The starting design is an 80-residue helical minibinder set against SarZ, an HTH-type transcriptional regulator from Tissierella. Structures and changes in binding are all computed rather than measured, and reflect how a prediction model builds and judges each variant's interface.

Target sequence: MDAVEFKNQLMDLMRDVSVNMGTTFIPIINKYDLTIIQTQILREIKDNKDHSIGSLAKMMSIQSGNTSSMCKQLEKKGYLQRHRDKSDERVVKIALTDKGLSTIDEIDNTLKERYSSIFSSEDPDNLRAIIFGLQNLKDLLIRMNQV

Starting design: DLLDSFKDSVGAASLFQLSFHVLADYLDNGKPNVDALKELIRNFFGDDIVEQYTDDELAELYQAALDYIRRFFDPLVDDQ

Predicted structure:
């Protein structure tokens, strides 16, 4: 398999995976008036509680102004709160509210309940192979970016 | 240009992901679809991003995103 053939097969697969992930997740998060990016923001803050607007923008690779706007919207919806850092008032820190944390947990529980029978019957070696294949793809793309 | 401005607004990774959905829509319908792009942007980024663009700009953005992803992954599809 040469690079062109690999790229074409990868393109077809990534397109189908992206579309099917959207049809799986968008209906769930829409119940909470959340977009894909807003949900990713809340999850990132849940996983790393020491974020500022600046550090979140860098982590997500989103322009700082749009990150600030998305966080303001999430604050208005009650999912997070912003406060000035005590040591530098120019730094805006962010944290999930109880509603934000419980909403992410509810989304996770919905996924677990909806797909539990599929995942319990799935061969664990197949799930590991999928994750391993994606890790290999990531490493290959990193090497290609360094040429 | 309009694609670069959009990329700056939403991020390069998000543009790349969105462009796969644009390609899928185009392959199903055979022509640019502004309403489909509005719904995609709304689901990915929210109404605030959709509202920054006119329908004419969204039609241009659809074609630009399609050209972007086609040139990267599908060299056998040549619409010269």
């Amino acid at each position: 398999m040469d690079a062109v053939e690999f790229k074409n097969q990868l393109m077809d697969l990534m397109r189908d995976v992206s579309v099917n992930m959207g049809t799986t997740f968008i209906p769930i998060i829409n119940k909470y008036d959340l977009t894909i990016i807003q949900t990713q923001i809340l999850r990132e803050i849940k996983d790393n509680k020491d974020h500022s607007i600046g550090s979140l923008a860098k982590m997500m690779s989103i322009q700082s102004g749009n990150t600030s706007s998305m966080c303001k919207q999430l604050e208005k919806k009650g999912y997070l709160q912003r406060h000035r850092d005590k040591s530098d008032e120019r730094v805006v820190k962010i944290a999930l509210t109880d509603k934000g944390l419980s909403t992410i947990d509810e989304i996770d529980n919905t996924l677990k309940e909806r797909y539990s029978s599929i995942f319990s019957s799935e061969d664990p070696d197949n799930l590991r192979a999928i994750i391993f294949g994606l890790q290999n793809l990531k490493d290959l793309l990193i090497r290609m970016n360094q040429v | 240009d309009l694609l670069d401005s959009f990329k700056d607004s939403v991020g390069a990774a998000s543009l790349f992901q969105l462009s796969f959905h644009v390609l899928a829509d185009y392959l199903d319908n055979g022509k640019p679809n502004v309403d489909a792009l509005k719904e995609l942007i709304r689901n990915f980024f929210g109404d605030d991003i959709v509202e920054q663009y006119t329908d004419d700009e969204l039609a241009e953005l659809y074609q630009a995103a399609l050209d972007y992803i086609r040139r990267f992954f599908d060299p056998l599809v040549d619409d010269q």

The binder's second helix lies along the target's first, with Phe20 against target Met11, Met14 and Arg15, Leu23 on target Arg15, and His21 at target Ser18 and Val19. From the fifth helix, Phe73 also reaches target Met11. Asn43, Phe44 and Phe45, in the third helix, settle around target Ile26, Ile36 and Ile37. Asp48, in the fourth, hydrogen-bonds to target Gln73.

Trial 1 makes p.Phe16Ile/p.Phe72Arg/p.Phe73Met, and the result is a predicted loss. Binder Phe16 grazes target Met14, the Phe72 backbone bonds to target Lys7, and Phe73 rests on target Met11. The variant has no reliable placement, so its new contacts are unknown. Removing three rings may thin the hydrophobic surface, and Arg72 could bring positive charge near the target's lysine.

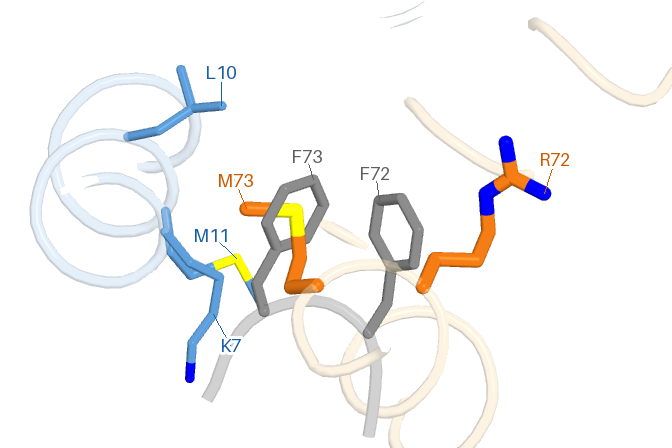
Close-up of p.Phe72Arg/p.Phe73Met with target Lys7, Leu10 and Met11, showing old side chains in gray, new ones in orange and target residues in blue. Here and below, any dashes link polar atoms that lie close in one sampled model; the discussion ignores those that don't recur across predictions.

Trial 2, p.Ala12Asp/p.Phe20Leu/p.Leu23Val/p.Phe44Trp, is expected to be a weaker binder. The swaps shrink both side chains that cover target Arg15, enlarge the ring on target Ile36 and add a charge where Ala12 skims target Ser61. The model cannot dock this variant convincingly. Poorer coverage of the target's first helix is one plausible cause.

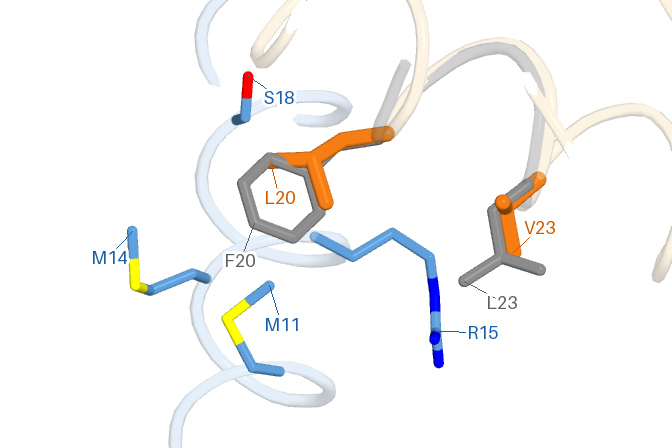
Close-up of p.Phe20Leu/p.Leu23Val with target Met11, Met14, Arg15 and Ser18.

In trial 3, p.Ser14Ile/p.His21Glu/p.Phe44Gly/p.Phe72Trp brings a predicted loss, with the pose left uncertain. Glycine removes the ring that sits on target Ile36 and could loosen the backbone that bonds to target Ile37. Glutamate, meanwhile, seems a poor substitute for a histidine that both bonds to the target Ser18 backbone and leans on target Val19.

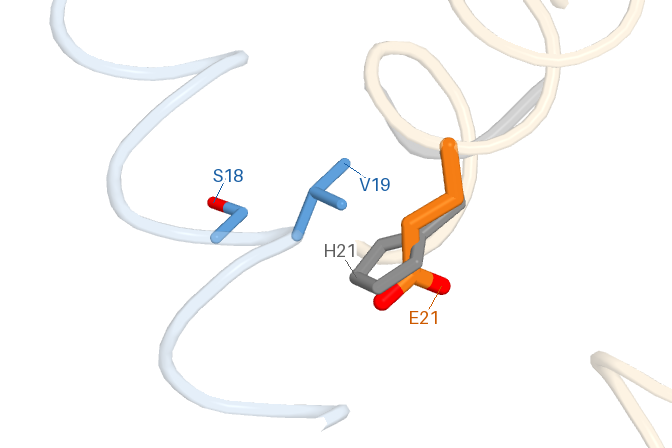
Close-up of p.His21Glu laid onto the earlier design's pose, with target Ser18 and Val19.

Trial 4 tries p.Asp8Tyr/p.His21Asn/p.Asp48Gln/p.Phe73Val and is expected to bind more weakly. Asn21 and Gln48 could in principle still hydrogen-bond to target Ser18 and Gln73, but no trustworthy complex emerges to show it. Valine has much less reach than Phe73 and may leave target Met11 uncovered.

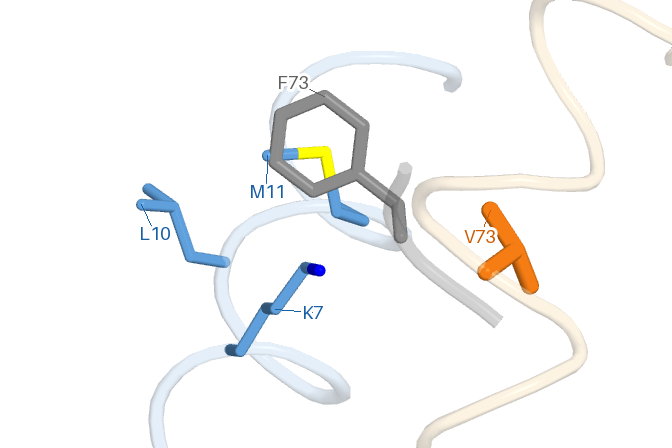
Close-up of p.Phe73Val with target Lys7, Leu10 and Met11.

With p.Ser14Lys/p.His21Tyr/p.Leu27Phe/p.Phe73Asp, trial 5 gives a predicted loss. Larger side chains arrive at binder positions facing target Ile37, Val19 and Arg15, while a carboxylate replaces the ring on target Met11. The binder's position becomes unclear. Either crowding or a charge against nonpolar surface could be responsible.

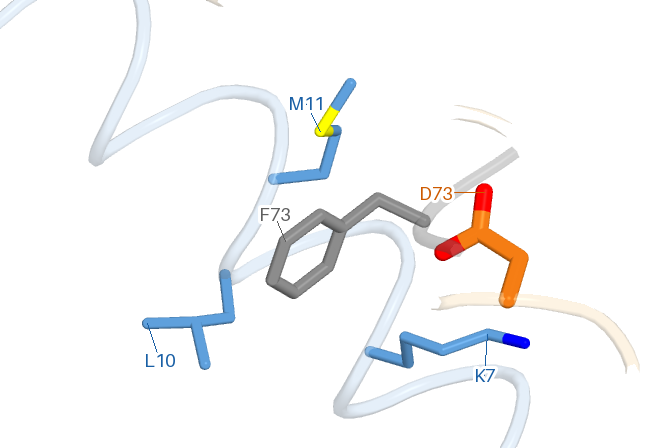
Close-up of p.Phe73Asp laid onto the earlier design's pose, with target Lys7, Leu10 and Met11.

Trial 6 introduces p.Phe16Ala/p.Phe44Asn/p.Gly46Tyr/p.Asp74Tyr, and a weaker binder is expected. Three of the original residues only brush the target. Phe44 has the substantial contact, and a small amide is unlikely to cover target Ile36 as well. Tyrosine may also strain the binder's loop at Gly46, near target Thr35, though the pose is too uncertain to tell.

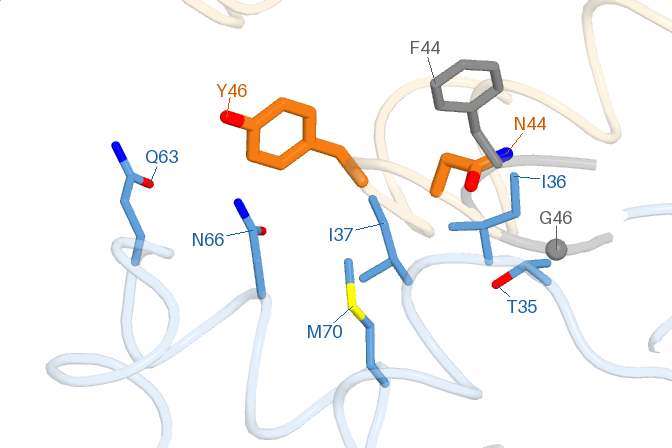
Close-up of p.Phe44Asn/p.Gly46Tyr with target Thr35, Ile36 and Ile37 among the residues drawn.

For trial 7, p.Leu23Arg/p.Arg42Tyr/p.Phe73Asp, the outcome is a predicted loss without a dependable pose. Arg23 puts a positive charge where leucine lies along target Arg15, and Asp73 again takes the ring away from target Met11. Both look chemically unfavorable, whereas binder Arg42 has only a glancing contact with target Thr35 to lose.

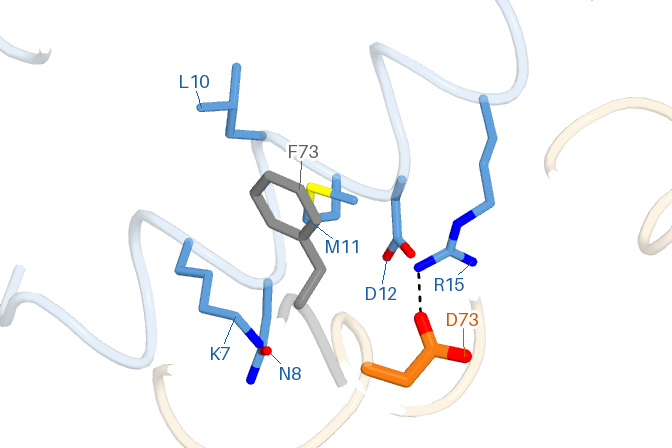
Close-up of p.Phe73Asp with target Lys7, Leu10, Met11 and Arg15 among the residues drawn.

Trial 8, p.Leu23Trp/p.Phe45Ser/p.Leu76Val, leaves predicted binding essentially unchanged. Trp23 lies on target Arg15 as leucine does, a reasonable pairing since aromatic rings stack well with arginine. Ser45 trades the phenylalanine's packing on target Ile37 for light contact with target Thr35 and Ile37, and binder position 76 has no consistent partner either way. The ring at 45 therefore looks dispensable. The starting design remains the best design so far.

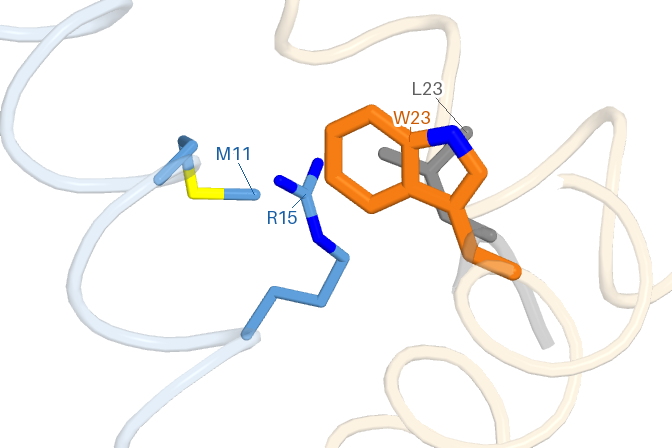
Close-up of p.Leu23Trp with target Met11 and Arg15.

Trial 9 combines p.Leu23Phe/p.Ala24Trp/p.Arg42Asn/p.Phe44Ser and is expected to be a weaker binder. No clear docking is found. Since binder position 23 has just accommodated tryptophan, suspicion falls more on Trp24, which replaces a tiny side chain close to target Arg15 and Val19, and on Ser44, which offers target Ile36 little nonpolar surface.

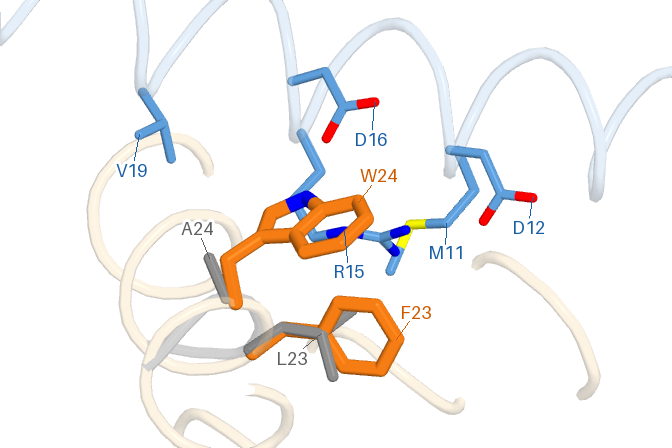
Close-up of p.Leu23Phe/p.Ala24Trp laid onto the earlier design's pose, with target Met11, Arg15 and Val19 among the residues drawn.

A predicted loss follows p.Asp8Glu/p.Phe20Leu/p.Ala24Leu in trial 10, and the complex is poorly defined. Glu8 lengthens an acid that just reaches target Gln63 and Asn66. Leu20 may be unable to span target Met11, Met14 and Arg15 as the flat ring does, and Leu24 may hold the two helices apart.

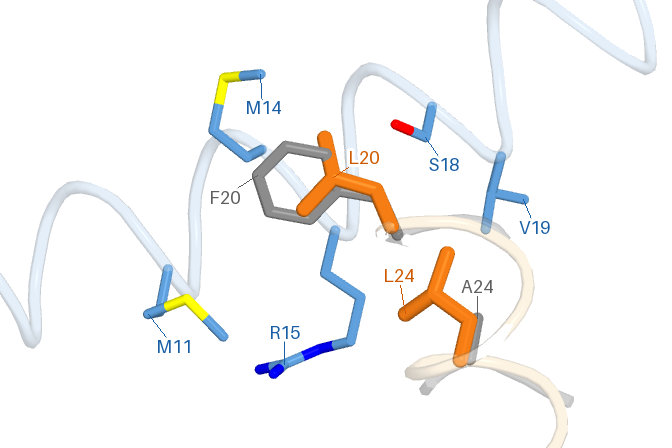
Close-up of p.Phe20Leu/p.Ala24Leu with target Met11, Met14, Arg15, Ser18 and Val19.

Trial 11 makes p.Ser9Ala/p.Asn43Asp/p.Asp79Leu, for a predicted gain. Ala9 keeps the backbone bond to target Asn66, and Asp43 keeps both the packing on target Ile26 and the backbone bond to target Ile36. Leu79 meets target Met144, where the aspartate has no regular partner. Elsewhere, binder Asp8 now rests on target Gln63 and pairs backbones with it, and the binder Gln17 backbone bonds to target Ser18. The added hydrophobic contact could help, but its share cannot be separated. All three swaps carry forward in the best design so far.

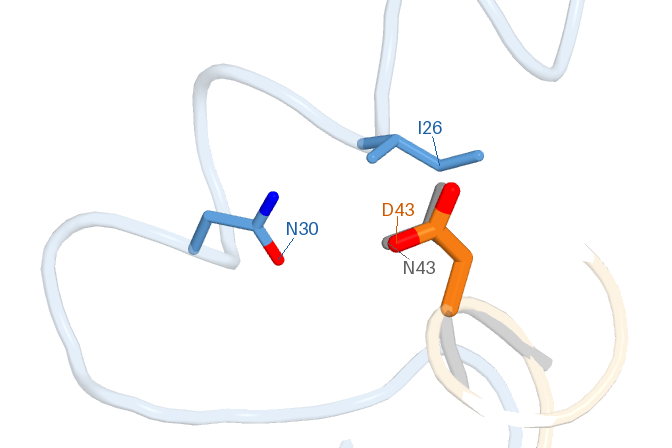
Close-up of p.Asn43Asp with target Ile26 and Asn30.

In trial 12, p.Ala12His/p.Phe44Gln/p.Leu76Met produces a large predicted loss and no credible pose. In the design it is made from, Phe44 covers target Ile36 and makes backbone bonds along target Thr35 to Ile37, while Leu76 nestles against target Phe6, Leu140 and Met144. Polar Gln44 and flexible Met76 may disturb both patches, and His12 adds bulk near target Ser61.

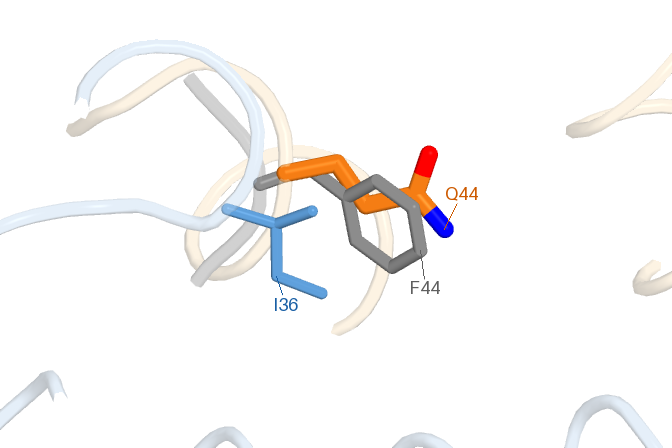
Close-up of p.Phe44Gln with target Ile36.

Trial 13, p.Gln17Asp/p.Phe45Ala/p.Asp48Glu/p.Leu66Val, is expected to be a much stronger binder. Asp17 retains the backbone bond to target Ser18 and adds a side-chain bond to it, a good use of a short carboxylate beside a hydroxyl. Glu48 preserves the bond to target Gln73, and binder position 66 stays clear of the interface.

Ala45 makes only slight contact with target Thr35, Ile37 and Met70, but binder Val10 and Ser14 now close onto target Ile37. Removing the ring may let the binder reseat, although the swap is not tested alone, and Ser45 came with no net gain in trial 8. Binder Asp8 loses its packing on target Gln63, and Ala9 its bond to target Asn66. With all four swaps kept, this becomes the best design so far.

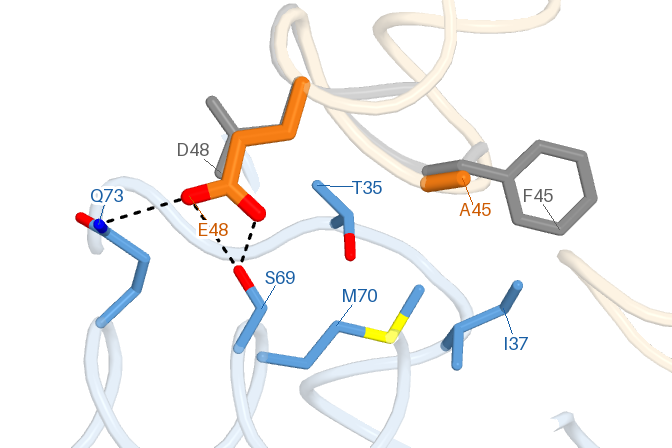
Close-up of p.Phe45Ala/p.Asp48Glu with target Thr35, Ile37, Ser69, Met70 and Gln73.

Trial 14 applies p.Val10Gln/p.Phe73Lys/p.Leu79Phe, and the predicted loss is large. The model no longer places the binder with any assurance. Gln10 makes the new contact with target Ile37 polar, while Lys73 brings positive charge to a site lined by target Lys7, Leu10, Met11 and Met14. Binder Leu79 has lost its steady contact by this stage, so that swap is a less obvious cause.

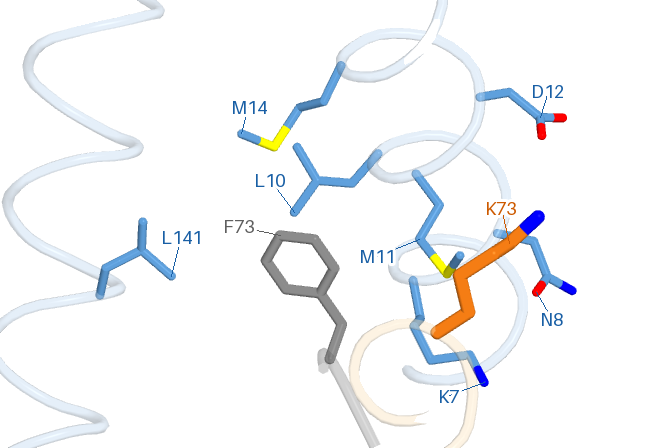
Close-up of p.Phe73Lys laid onto the earlier design's pose, with target Lys7, Leu10, Met11 and Met14 among the residues drawn.

With p.Leu27Lys/p.Ala45Phe/p.Glu48Asp, trial 15 is expected to be a much weaker binder. Lys27 still lies against target Arg15, as leucine does, but sets two positive charges close together. Asp48 keeps the bond to target Gln73. The restored Phe45 returns to target Ile37, binder Val10 and Ser14 come away from it, and Ala9 regains its bond to target Asn66. This reversal supports the idea that the ring props the binder in a different seating, though charge repulsion could also account for the loss.

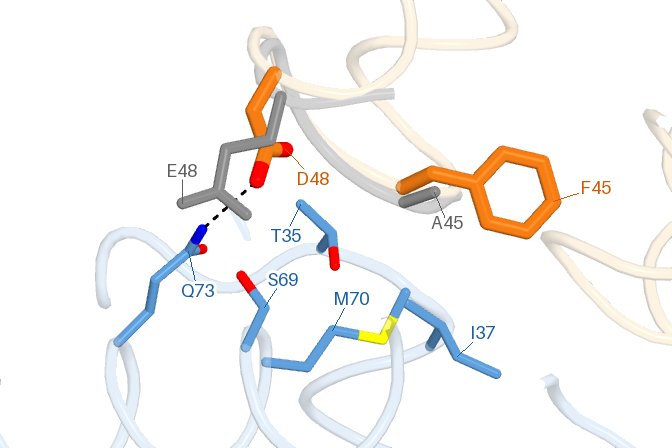
Close-up of p.Ala45Phe/p.Glu48Asp with target Thr35, Ile37, Ser69, Met70 and Gln73.

For p.Phe20Glu/p.Leu23Trp/p.Gln52His, trial 16 returns a large predicted loss and an unresolved pose. Glu20 might pair with target Arg15, but it gives up a ring that also covers target Met14 and Ser18. His52 alters the binder's hydrogen-bonding partner for target Asn66. Trp23 was tolerated on the starting design, which makes the other two swaps likelier causes.

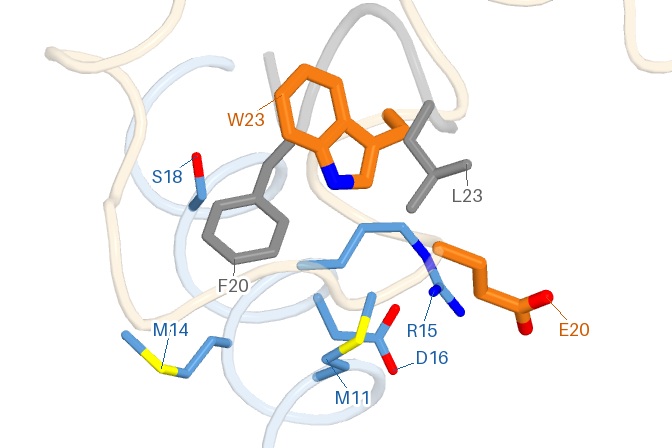
Close-up of p.Phe20Glu/p.Leu23Trp laid onto the earlier design's pose, with target Met11, Met14, Arg15 and Ser18 among the residues drawn.

Trial 17 carries p.His21Ser/p.Glu48Asn/p.Leu76Trp/p.Val77Ala and is expected to bind far more weakly, with no settled docking. The shorter Ser21 and Asn48 may fall short of target Ser18 and Gln73. In the binder's fifth helix, Trp76 may overfill leucine's place against target Phe6 and Met144, while Ala77 offers less surface to target Val4 and Lys7.

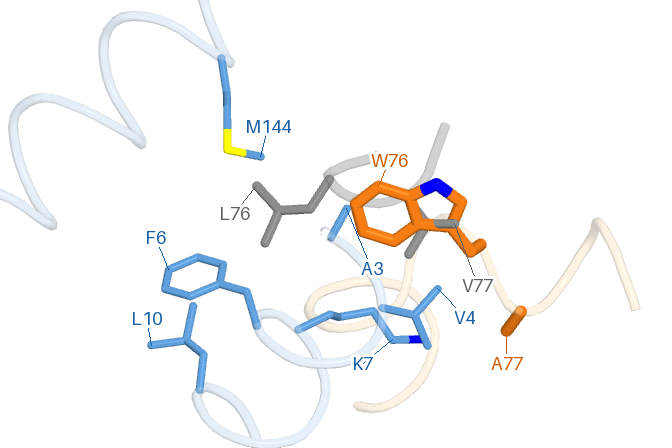
Close-up of p.Leu76Trp/p.Val77Ala laid onto the earlier design's pose, with target Val4, Phe6, Lys7 and Met144 among the residues drawn.

The best design overall is that of trial 13, carrying p.Ser9Ala/p.Gln17Asp/p.Asn43Asp/p.Phe45Ala/p.Asp48Glu/p.Leu66Val/p.Asp79Leu. Its interface is modelled with confidence, and it is expected to be a much stronger binder than the start.

Final design: DLLDSFKDAVGAASLFDLSFHVLADYLDNGKPNVDALKELIRDFAGDEIVEQYTDDELAELYQAAVDYIRRFFDPLVDLQ

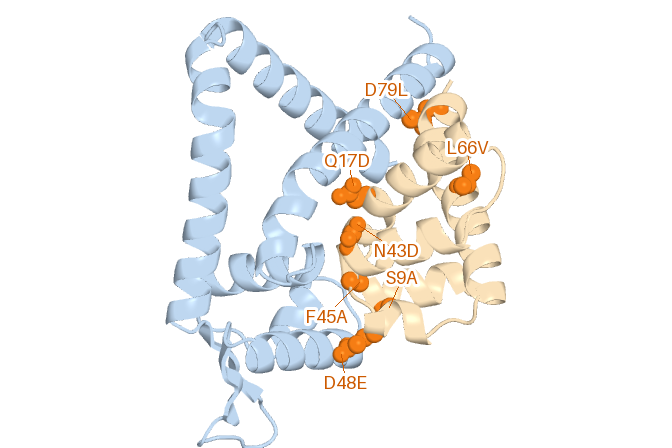
The whole final complex, with the target in pale blue, the binder in pale orange and side chains that differ from the start as orange spheres.

Since every swap came with others, the preferences at single positions are inferences. The predictions favor hydrophobic cover along the target's first helix: binder Phe20 and Phe73 over target Met14 and its neighbors, Leu76 and Val77 near target Phe6 and Val4, and uncharged side chains at 23, 24 and 27 around target Arg15, with 24 kept small. At the second patch they favor Phe44 on target Ile36, backbone bonds from binder positions 43 and 44, and a small residue at 45, with Val10 and Ser14 reaching target Ile37.

Polar groups are favored where they have partners: binder Asp17 and His21 at target Ser18, Glu48 at target Gln73, Gln52 at target Asn66, and Asp74 in a salt bridge with target Lys7. The predictions argue against positive charge beside target Arg15, and against small or polar replacements for the binder's rings at 20, 44 and 73.